Editing a minibinder against UreF

The target is the urease accessory protein UreF, from Bacillota.

Target sequence: MIKQSTLVGLRLMQLADSAFPSGGFTQSFGLETFIQGGDIKTQQELAQFMQTFLYFTWRPTDLLAVKLAWNATKQSDLKHLYLLDRRLNAMKLPSESREGSVKMGRRLRQLLGEIDTTYQSEVNFPFGHQAIIWGHYGAGAGIELALLLTAFAHMSTASLIANGVRAIPLGQTSGQQVLALLQPLLDTCIQWATTADDKDWGGSAPAFDWAGMAHERLYSRIFMS

Starting binder: QQNKFLEYFFEQYIEQFKKLLKPYKKRKRRKKKRDDEEDEDELELLLWRLEKMLKYMASFGDFSDSVKEEFEEILSDDVVIKYFLG

Computed backbone of the complex, before any changes:
């Protein structure tokens, strides 16, 4: 079994600290809108938003992107790594999400250059999305995939919760209760990402028979039932 | 009520799909992949993402008439139909 050093653990805690760049502010467009519009006023409503965002948007895009970039870097496949960056850029259809992801990736690369003298920051990513940089750095630093995904999941979730606690507002205890509530979902997402691959990227429906629907009128099957 | 966040996410994605797909409605399509492995990455990525979103909607349940109408419009486009059925 591969053993991770305590230094890796300390580095991951540093990277996931709430004081560092937030992946959630730009990856969850709509949180501020829902709060300002009165759709999220309680701890329970924040938790419902977080569950929906994490499972349906974040999991199949950013979380899996970290795994895919980690794997491409382990295989020294720079061409594939650039393709992943381009594909993630295409998946972030809203401009705010796209621009924020690149901005957070830039901040992460800068921070890594400041704190890790062995970090090879000369790779010229087409965009440098945050999730791609997480996967690239983690693989190059010898970080085990499950631990890397765990740190990324915590950073993303804690960042969004902190935004919600501040904006609604909620008490700090409420924020911790939401985080604890979400951890089983995060575990499920991490386990899924560990075994998922390119075909799962961008979302997939369990037990969904797309081939059967493609041989019938699609919108009749989806919307006219 | 628990679907309002998904409705918003899908409405935002649909709006962006329509904007990004619009230029390709006038473009000449690739004839065959067998003759040419040329890469039209942007259009194929958009259609790939649309497929993923449709799979999610099929697994989730009912949506508002507004969301259904917007998907119906997108699904009626010849470029989209060819991707899913060709």
């Amino acid at each position: 079994m591969i053993k991770q050093s305590t230094l890796v653990g300390l580095r991951l805690m540093q990277l996931a600290d709430s004081a560092f760049p937030s992946g959630g502010f730009t990856q969850s467009f709509g949180l501020e809108t829902f709060i300002q519009g009165g759709d999220i006023k309680t701890q329970q409503e924040l938790a419902q938003f977080m569950q929906t965002f994490l499972y349906f948007t974040w999991r199949p895009t950013d979380l899996l992107a970290v795994k895919l970039a980690w794997n491409a870097t382990k295989q020294s496949d720079l061409k594939h790594l650039y393709l992943l960056d381009r594909r993630l850029n295409a998946m972030k259809l809203p401009s705010e999400s796209r621009e924020g992801s690149v901005k957070m990736g830039r901040r992460l690369r800068q921070l890594l250059g400041e704190i890790d003298t062995t970090y090879q920051s000369e790779v010229n990513f087409p965009f440098g999305h945050q999730a791609i940089i997480w996967g690239h750095y983690g693989a190059g630093a010898g970080i085990e995939l499950a631990l890397l995904l765990t740190a990324f999941a915590h950073m993303s979730t804690a960042s969004l919760i902190a935004n919600g606690v501040r904006a609604i507002p909620l008490g700090q205890t409420s924020g911790q209760q939401v985080l604890a509530l979400l951890q089983p979902l995060l575990d499920t997402c991490i386990q899924w990402a560990t075994t998922a691959d390119d075909k799962d990227w961008g979302g997939s429906a369990p037990a969904f028979d797309w081939a059967g629907m493609a041989h019938e009128r699609l919108y009749s099957r989806i919307f006219m039932s | 009520q628990q679907n309002k966040f998904l409705e918003y996410f899908f409405e935002q994605y649909i709006e962006q799909f329509k904007k990004l797909l619009k230029p390709y409605k006038k473009r000449k399509r690739r004839k065959k992949k067998r003759d040419d492995e040329e890469d039209e990455d942007e259009l194929e990525l958009l259609l790939w993402r649309l497929e993923k979103m449709l799979k999610y909607m099929a697994s989730f349940g009912d949506f508002s008439d507004s969301v259904k109408e917007e998907f119906e419009e997108i699904l009626s486009d010849d470029v989209v139909i060819k991707y899913f059925l060709g």

All structures and binding outcomes here come from computed predictions, and none was measured.

1. Predicted binding strength for F5L+Q16W+R49L+A58W was lower than for the parent, the best design so far and here the starting binder. The binder's F5, on helix 1, had nestled among target F34, I40, Q48, F49 and T52, a largely greasy pocket that leucine might fill less well. The other edits altered contacts with target L93, P94, F208 and M213. The variant could not be reliably placed on the target, and no single edit can be blamed.

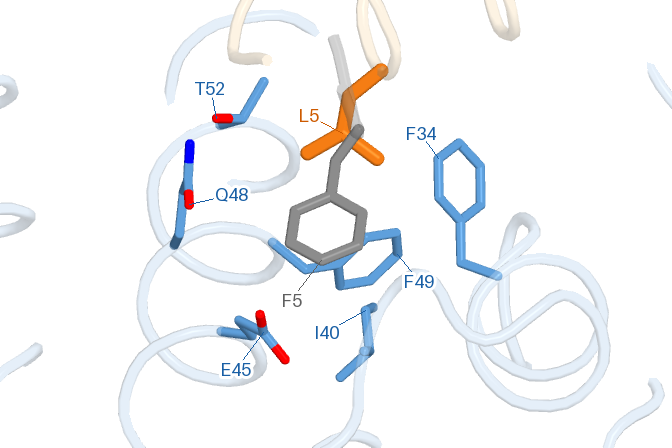
F5L beside target F34, I40, F49 and T52, with the old side chain gray, the new one orange and target residues blue. These views use one predicted model apiece and draw its polar contacts as dashes; some don't hold up in repeat predictions, and the text doesn't count them.

2. For this binder, Y8I+Y13E+F60R+K68R was predicted to hinder binding. Three aromatic residues were lost: Y8 had rested against target F29, G30 and F34, Y13 against L93 and P94, and F60 against F56. The new arrangement was uncertain, but charges at positions 13 and 60 would plausibly suit those nonpolar partners poorly.

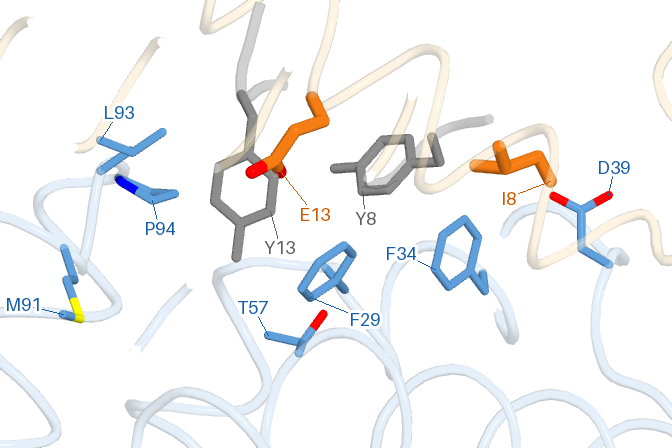
Y8I and Y13E, with target F29, F34, L93 and P94.

3. F9R+L45R+K52R+L75N — predicted call: worse. Binder F9 had lain against target F49, T52 and F53, L45 against A90, and L75 against Y219. Making all three charged or polar may have cost hydrophobic contact, although no dependable model of the complex emerged to show it.

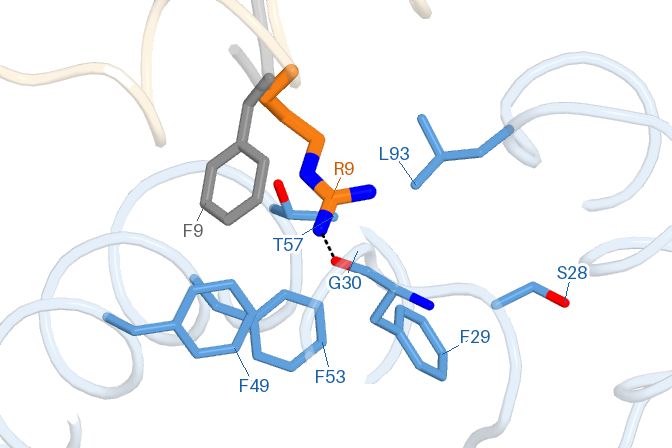
F9R, with target F29, F49 and F53.

4. Binding strength for the E72I variant was computed to be about level with the parent. On binder helix 3, E72 had touched target Y219. Isoleucine offered that ring a greasier partner, with no apparent benefit and no clear binding position.

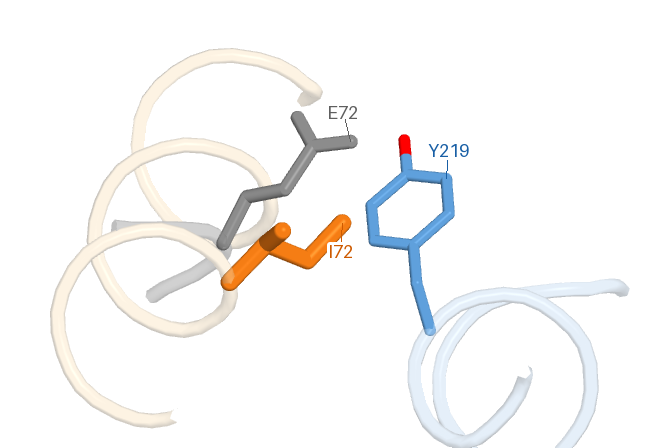
E72I, with target Y219.

5. F17R was expected to hinder binding. Binder F17, on helix 1, had only grazed target L93, so its contacts did not explain the loss, and the variant's placement was unresolved. Arginine might have disturbed the binder's own packing.

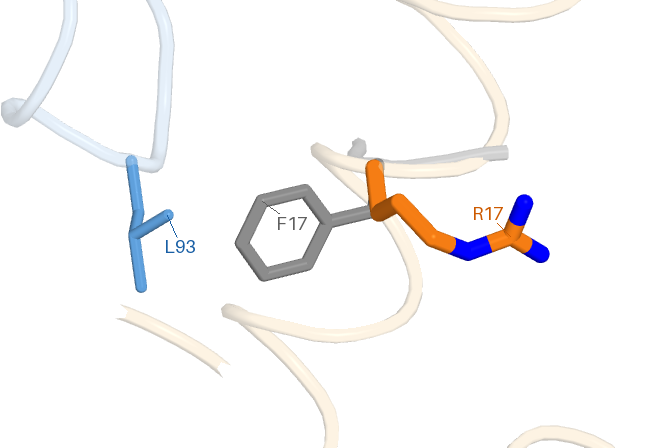
F17R, with target L93.

6. S59A — predicted call: no real difference. Binder S59, on helix 2, had sat against target A205. Its hydroxyl seemed dispensable, though the alanine's contacts could not be established.

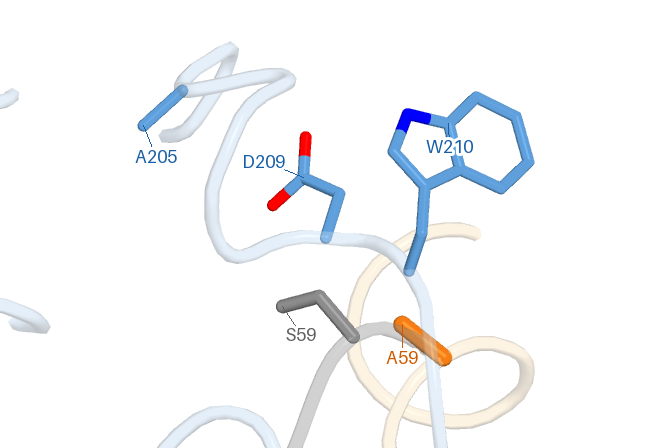
S59A, with target A205, D209 and W210.

7. Modelled binding strength for F9W+F17L+K52E+L85F was about the same as the parent's. Binder positions 9, 17 and 85 stayed hydrophobic, which may be why they tolerated change where steps 3 and 5 had put arginine at 9 and 17. K52 had hydrogen-bonded to the backbone of target K199, yet reversing its charge brought no net penalty in this combination. The docking remained uncertain.

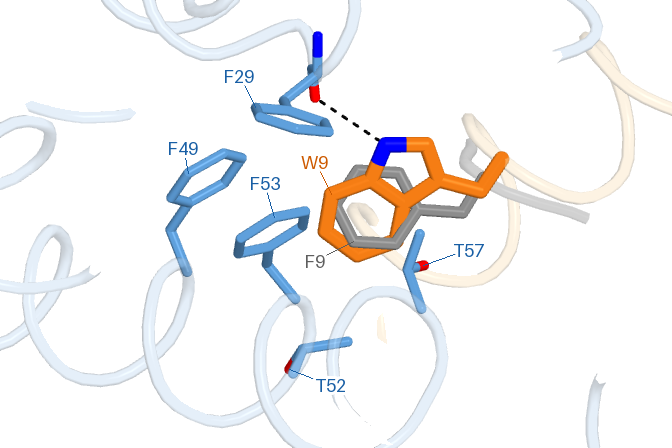
F9W, with target F49, T52 and F53.

8. K55S was predicted to be binding-neutral. The long side chain of binder K55 had leaned on target W210 from helix 2. Serine has far less reach, suggesting that this contact mattered little, but there was no trustworthy structure to check.

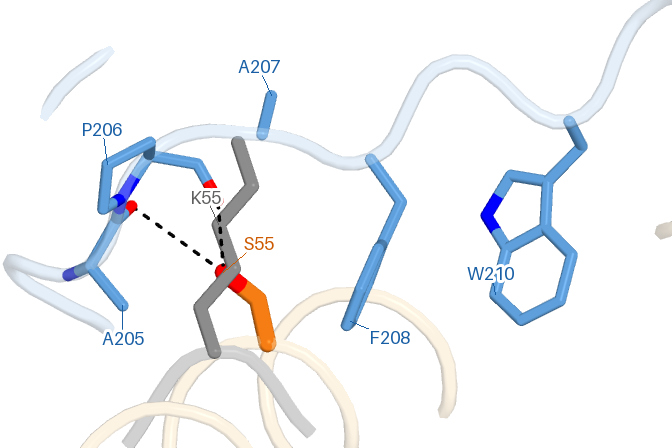
K55S, with target A205, P206 and W210.

9. E72Y — computed call: no difference to speak of. A tyrosine here could in principle stack with target Y219, which binder E72 had touched. As with isoleucine in step 4, the complex stayed poorly defined, and the position seemed to have little influence.

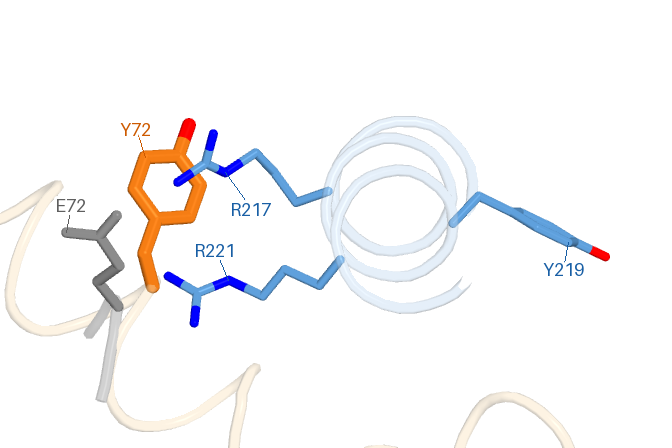
E72Y, with target R217, Y219 and R221.

10. Predicted binding strength for F5M+L6V+Y13S+F84T fell below the parent's. Besides removing the ring from binder F5's pocket, these edits shortened L6 beside target T52 and F56, Y13 beside L93 and P94, and F84 beside W210. Lost nonpolar surface is a reasonable explanation, though the variant had no reliable placement.

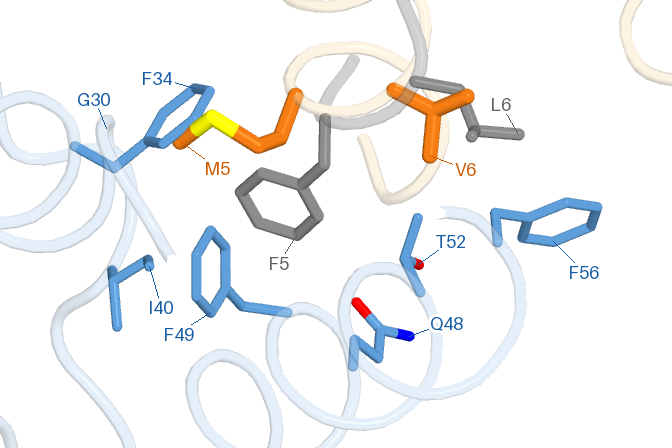
F5M and L6V laid onto the earlier design's pose, with target F34, F49, T52 and F56.

11. E51V was predicted to help binding greatly, and it became the new parent. E51, on binder helix 2, had touched target W210, whereas valine made no lasting contact with the target. Instead, the binder shifted. Its Q12 met target L93, Q16 hydrogen-bonded to the backbone of A90, and E42 reached L83. Binder Y13 and Q16 left target P94, and K4 lost its hydrogen bond to the backbone of D39. The benefit was probably indirect: removing the charge may have let the helices settle differently.

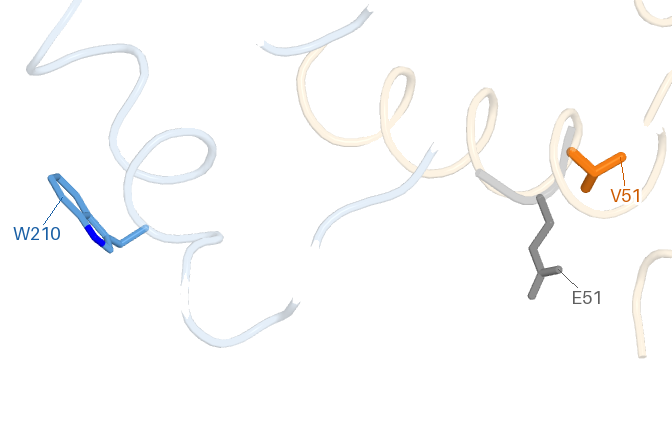
E51V, with target W210.

12. Q1M — predicted call: no difference. At the binder's tip, Q1 had no regular partner, while methionine reached target Y219. Binder Y8 and Q12 also gained contact with target S95, and Y13 lost T57. These changes brought no clear net gain, so the parent remained E51V.

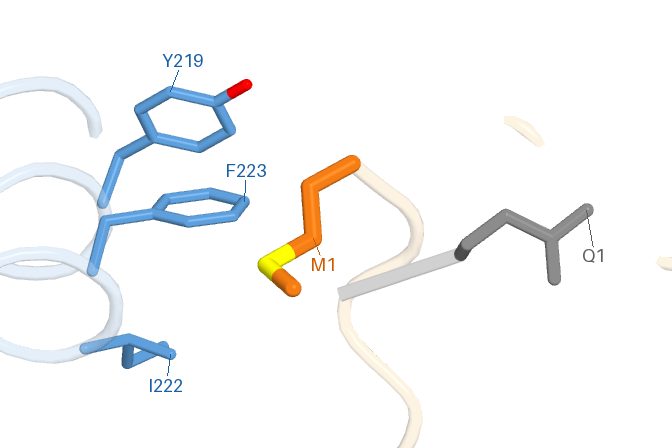
Q1M, with the old binder laid onto the new pose, and target Y219, I222 and F223.

13. Binding strength for K26E+K52G+Y56K+M57L was modelled as far lower than for the parent. On binder helix 2, Y56 had hydrogen-bonded to target Y55 and D209 and pressed against F56 and S204. Lysine kept none of this. Glycine at 52 gave up the bond to target K199's backbone and could also have loosened the helix. Binder L57 still touched target F56, and position 26 stayed off the interface. Y56K was the likeliest cause, but it was not isolated.

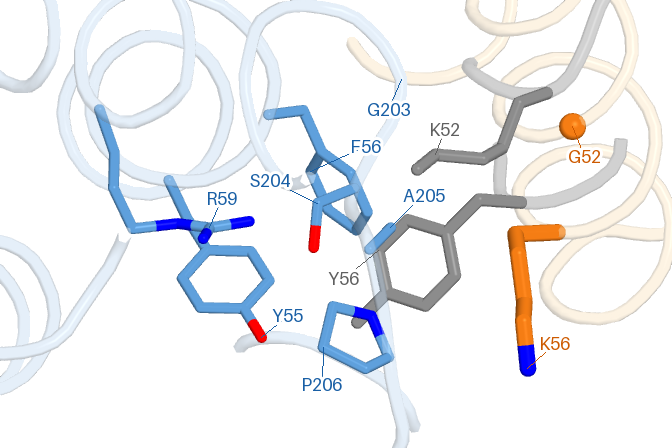
Y56K and K52G, with target Y55, F56, G203 and S204.

14. E42F+R49N+K52L+Y56K was predicted to hinder binding severely, and the binder no longer had a well-defined position. The edits removed the charges behind two parent salt bridges, binder E42 to target R87 and binder R49 to target D198. Y56K again suggested the tyrosine's importance, although both steps that tried it also replaced K52.

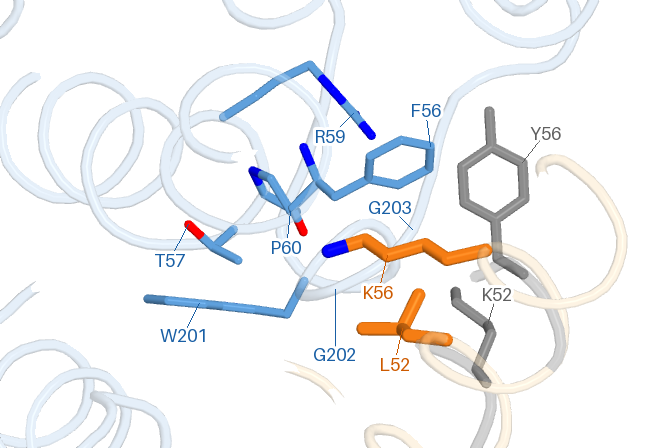
Y56K and K52L laid onto the earlier design's pose, with target F56, P60, G202 and G203.

15. D41G+W48K+M53H+E72K — predicted call: better, and all four edits were carried forward. On binder helix 2, M53 had rested on target P60 and G202. Histidine lay against F56, G202 and G203 and hydrogen-bonded to the backbones of F56 and G203, as a polar ring can where methionine mostly just fills space. Binder positions 41, 48 and 72 held no persistent target contacts afterward. Elsewhere, binder Q12 gained target P94 and hydrogen bonds to S95, while Y13 lost T57 and L46 lost A90. M53H offered the most direct explanation, but was never tried alone.

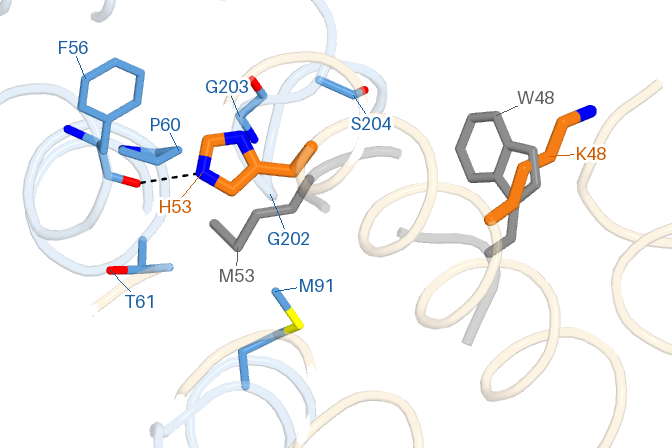
M53H and W48K, with target F56, P60, G202 and G203.

The best design overall was the starting binder with D41G+W48K+E51V+M53H+E72K. It was predicted to bind far better than the start, with a confidently modelled interface.

Final binder: QQNKFLEYFFEQYIEQFKKLLKPYKKRKRRKKKRDDEEDEGELELLLKRLVKHLKYMASFGDFSDSVKEEFKEILSDDVVIKYFLG

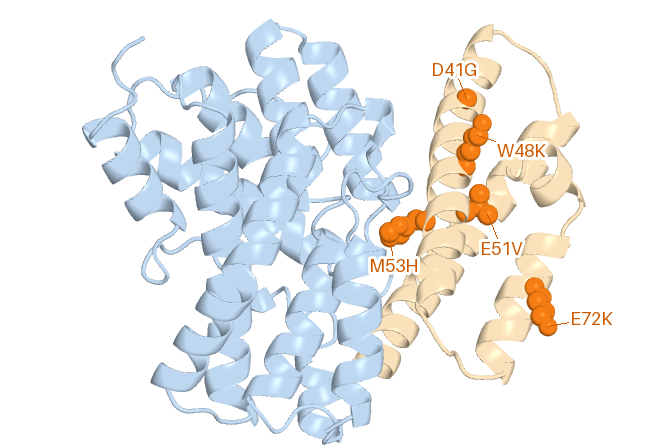
The whole final complex, with the target pale blue, the binder pale orange and the side chains that differ from the start as orange spheres.

For this target, the predictions favored an interface carried by binder helices 1 and 2. On helix 1, large hydrophobic side chains at F5, L6, Y8 and F9 covered the target's aromatic patch of F34, F49, F53 and F56, while Y13 met L93. Polar residues flanked them: binder K4 paired with target D39, Q12 with S95, and Q16 with the backbone of A90.

On helix 2, the favored side chains were rings that could also hydrogen-bond, with H53 at the target's F56 and G203 backbones and Y56 at target Y55. Binder M57 and F60 added nonpolar cover for target F56, L46 and L50 did the same for M91, and acidic E42 paired with R87. Valine in place of glutamate at binder position 51 gave the only large predicted gain from a lone edit, despite making no steady target contact.

The predictions argued against arginine at binder position 17. With less certainty, since those edits came in groups, they also argued against shrinking or charging the helix 1 aromatics and against lysine at 56. Extra hydrophobic bulk at positions 1 and 72 brought no clear predicted benefit.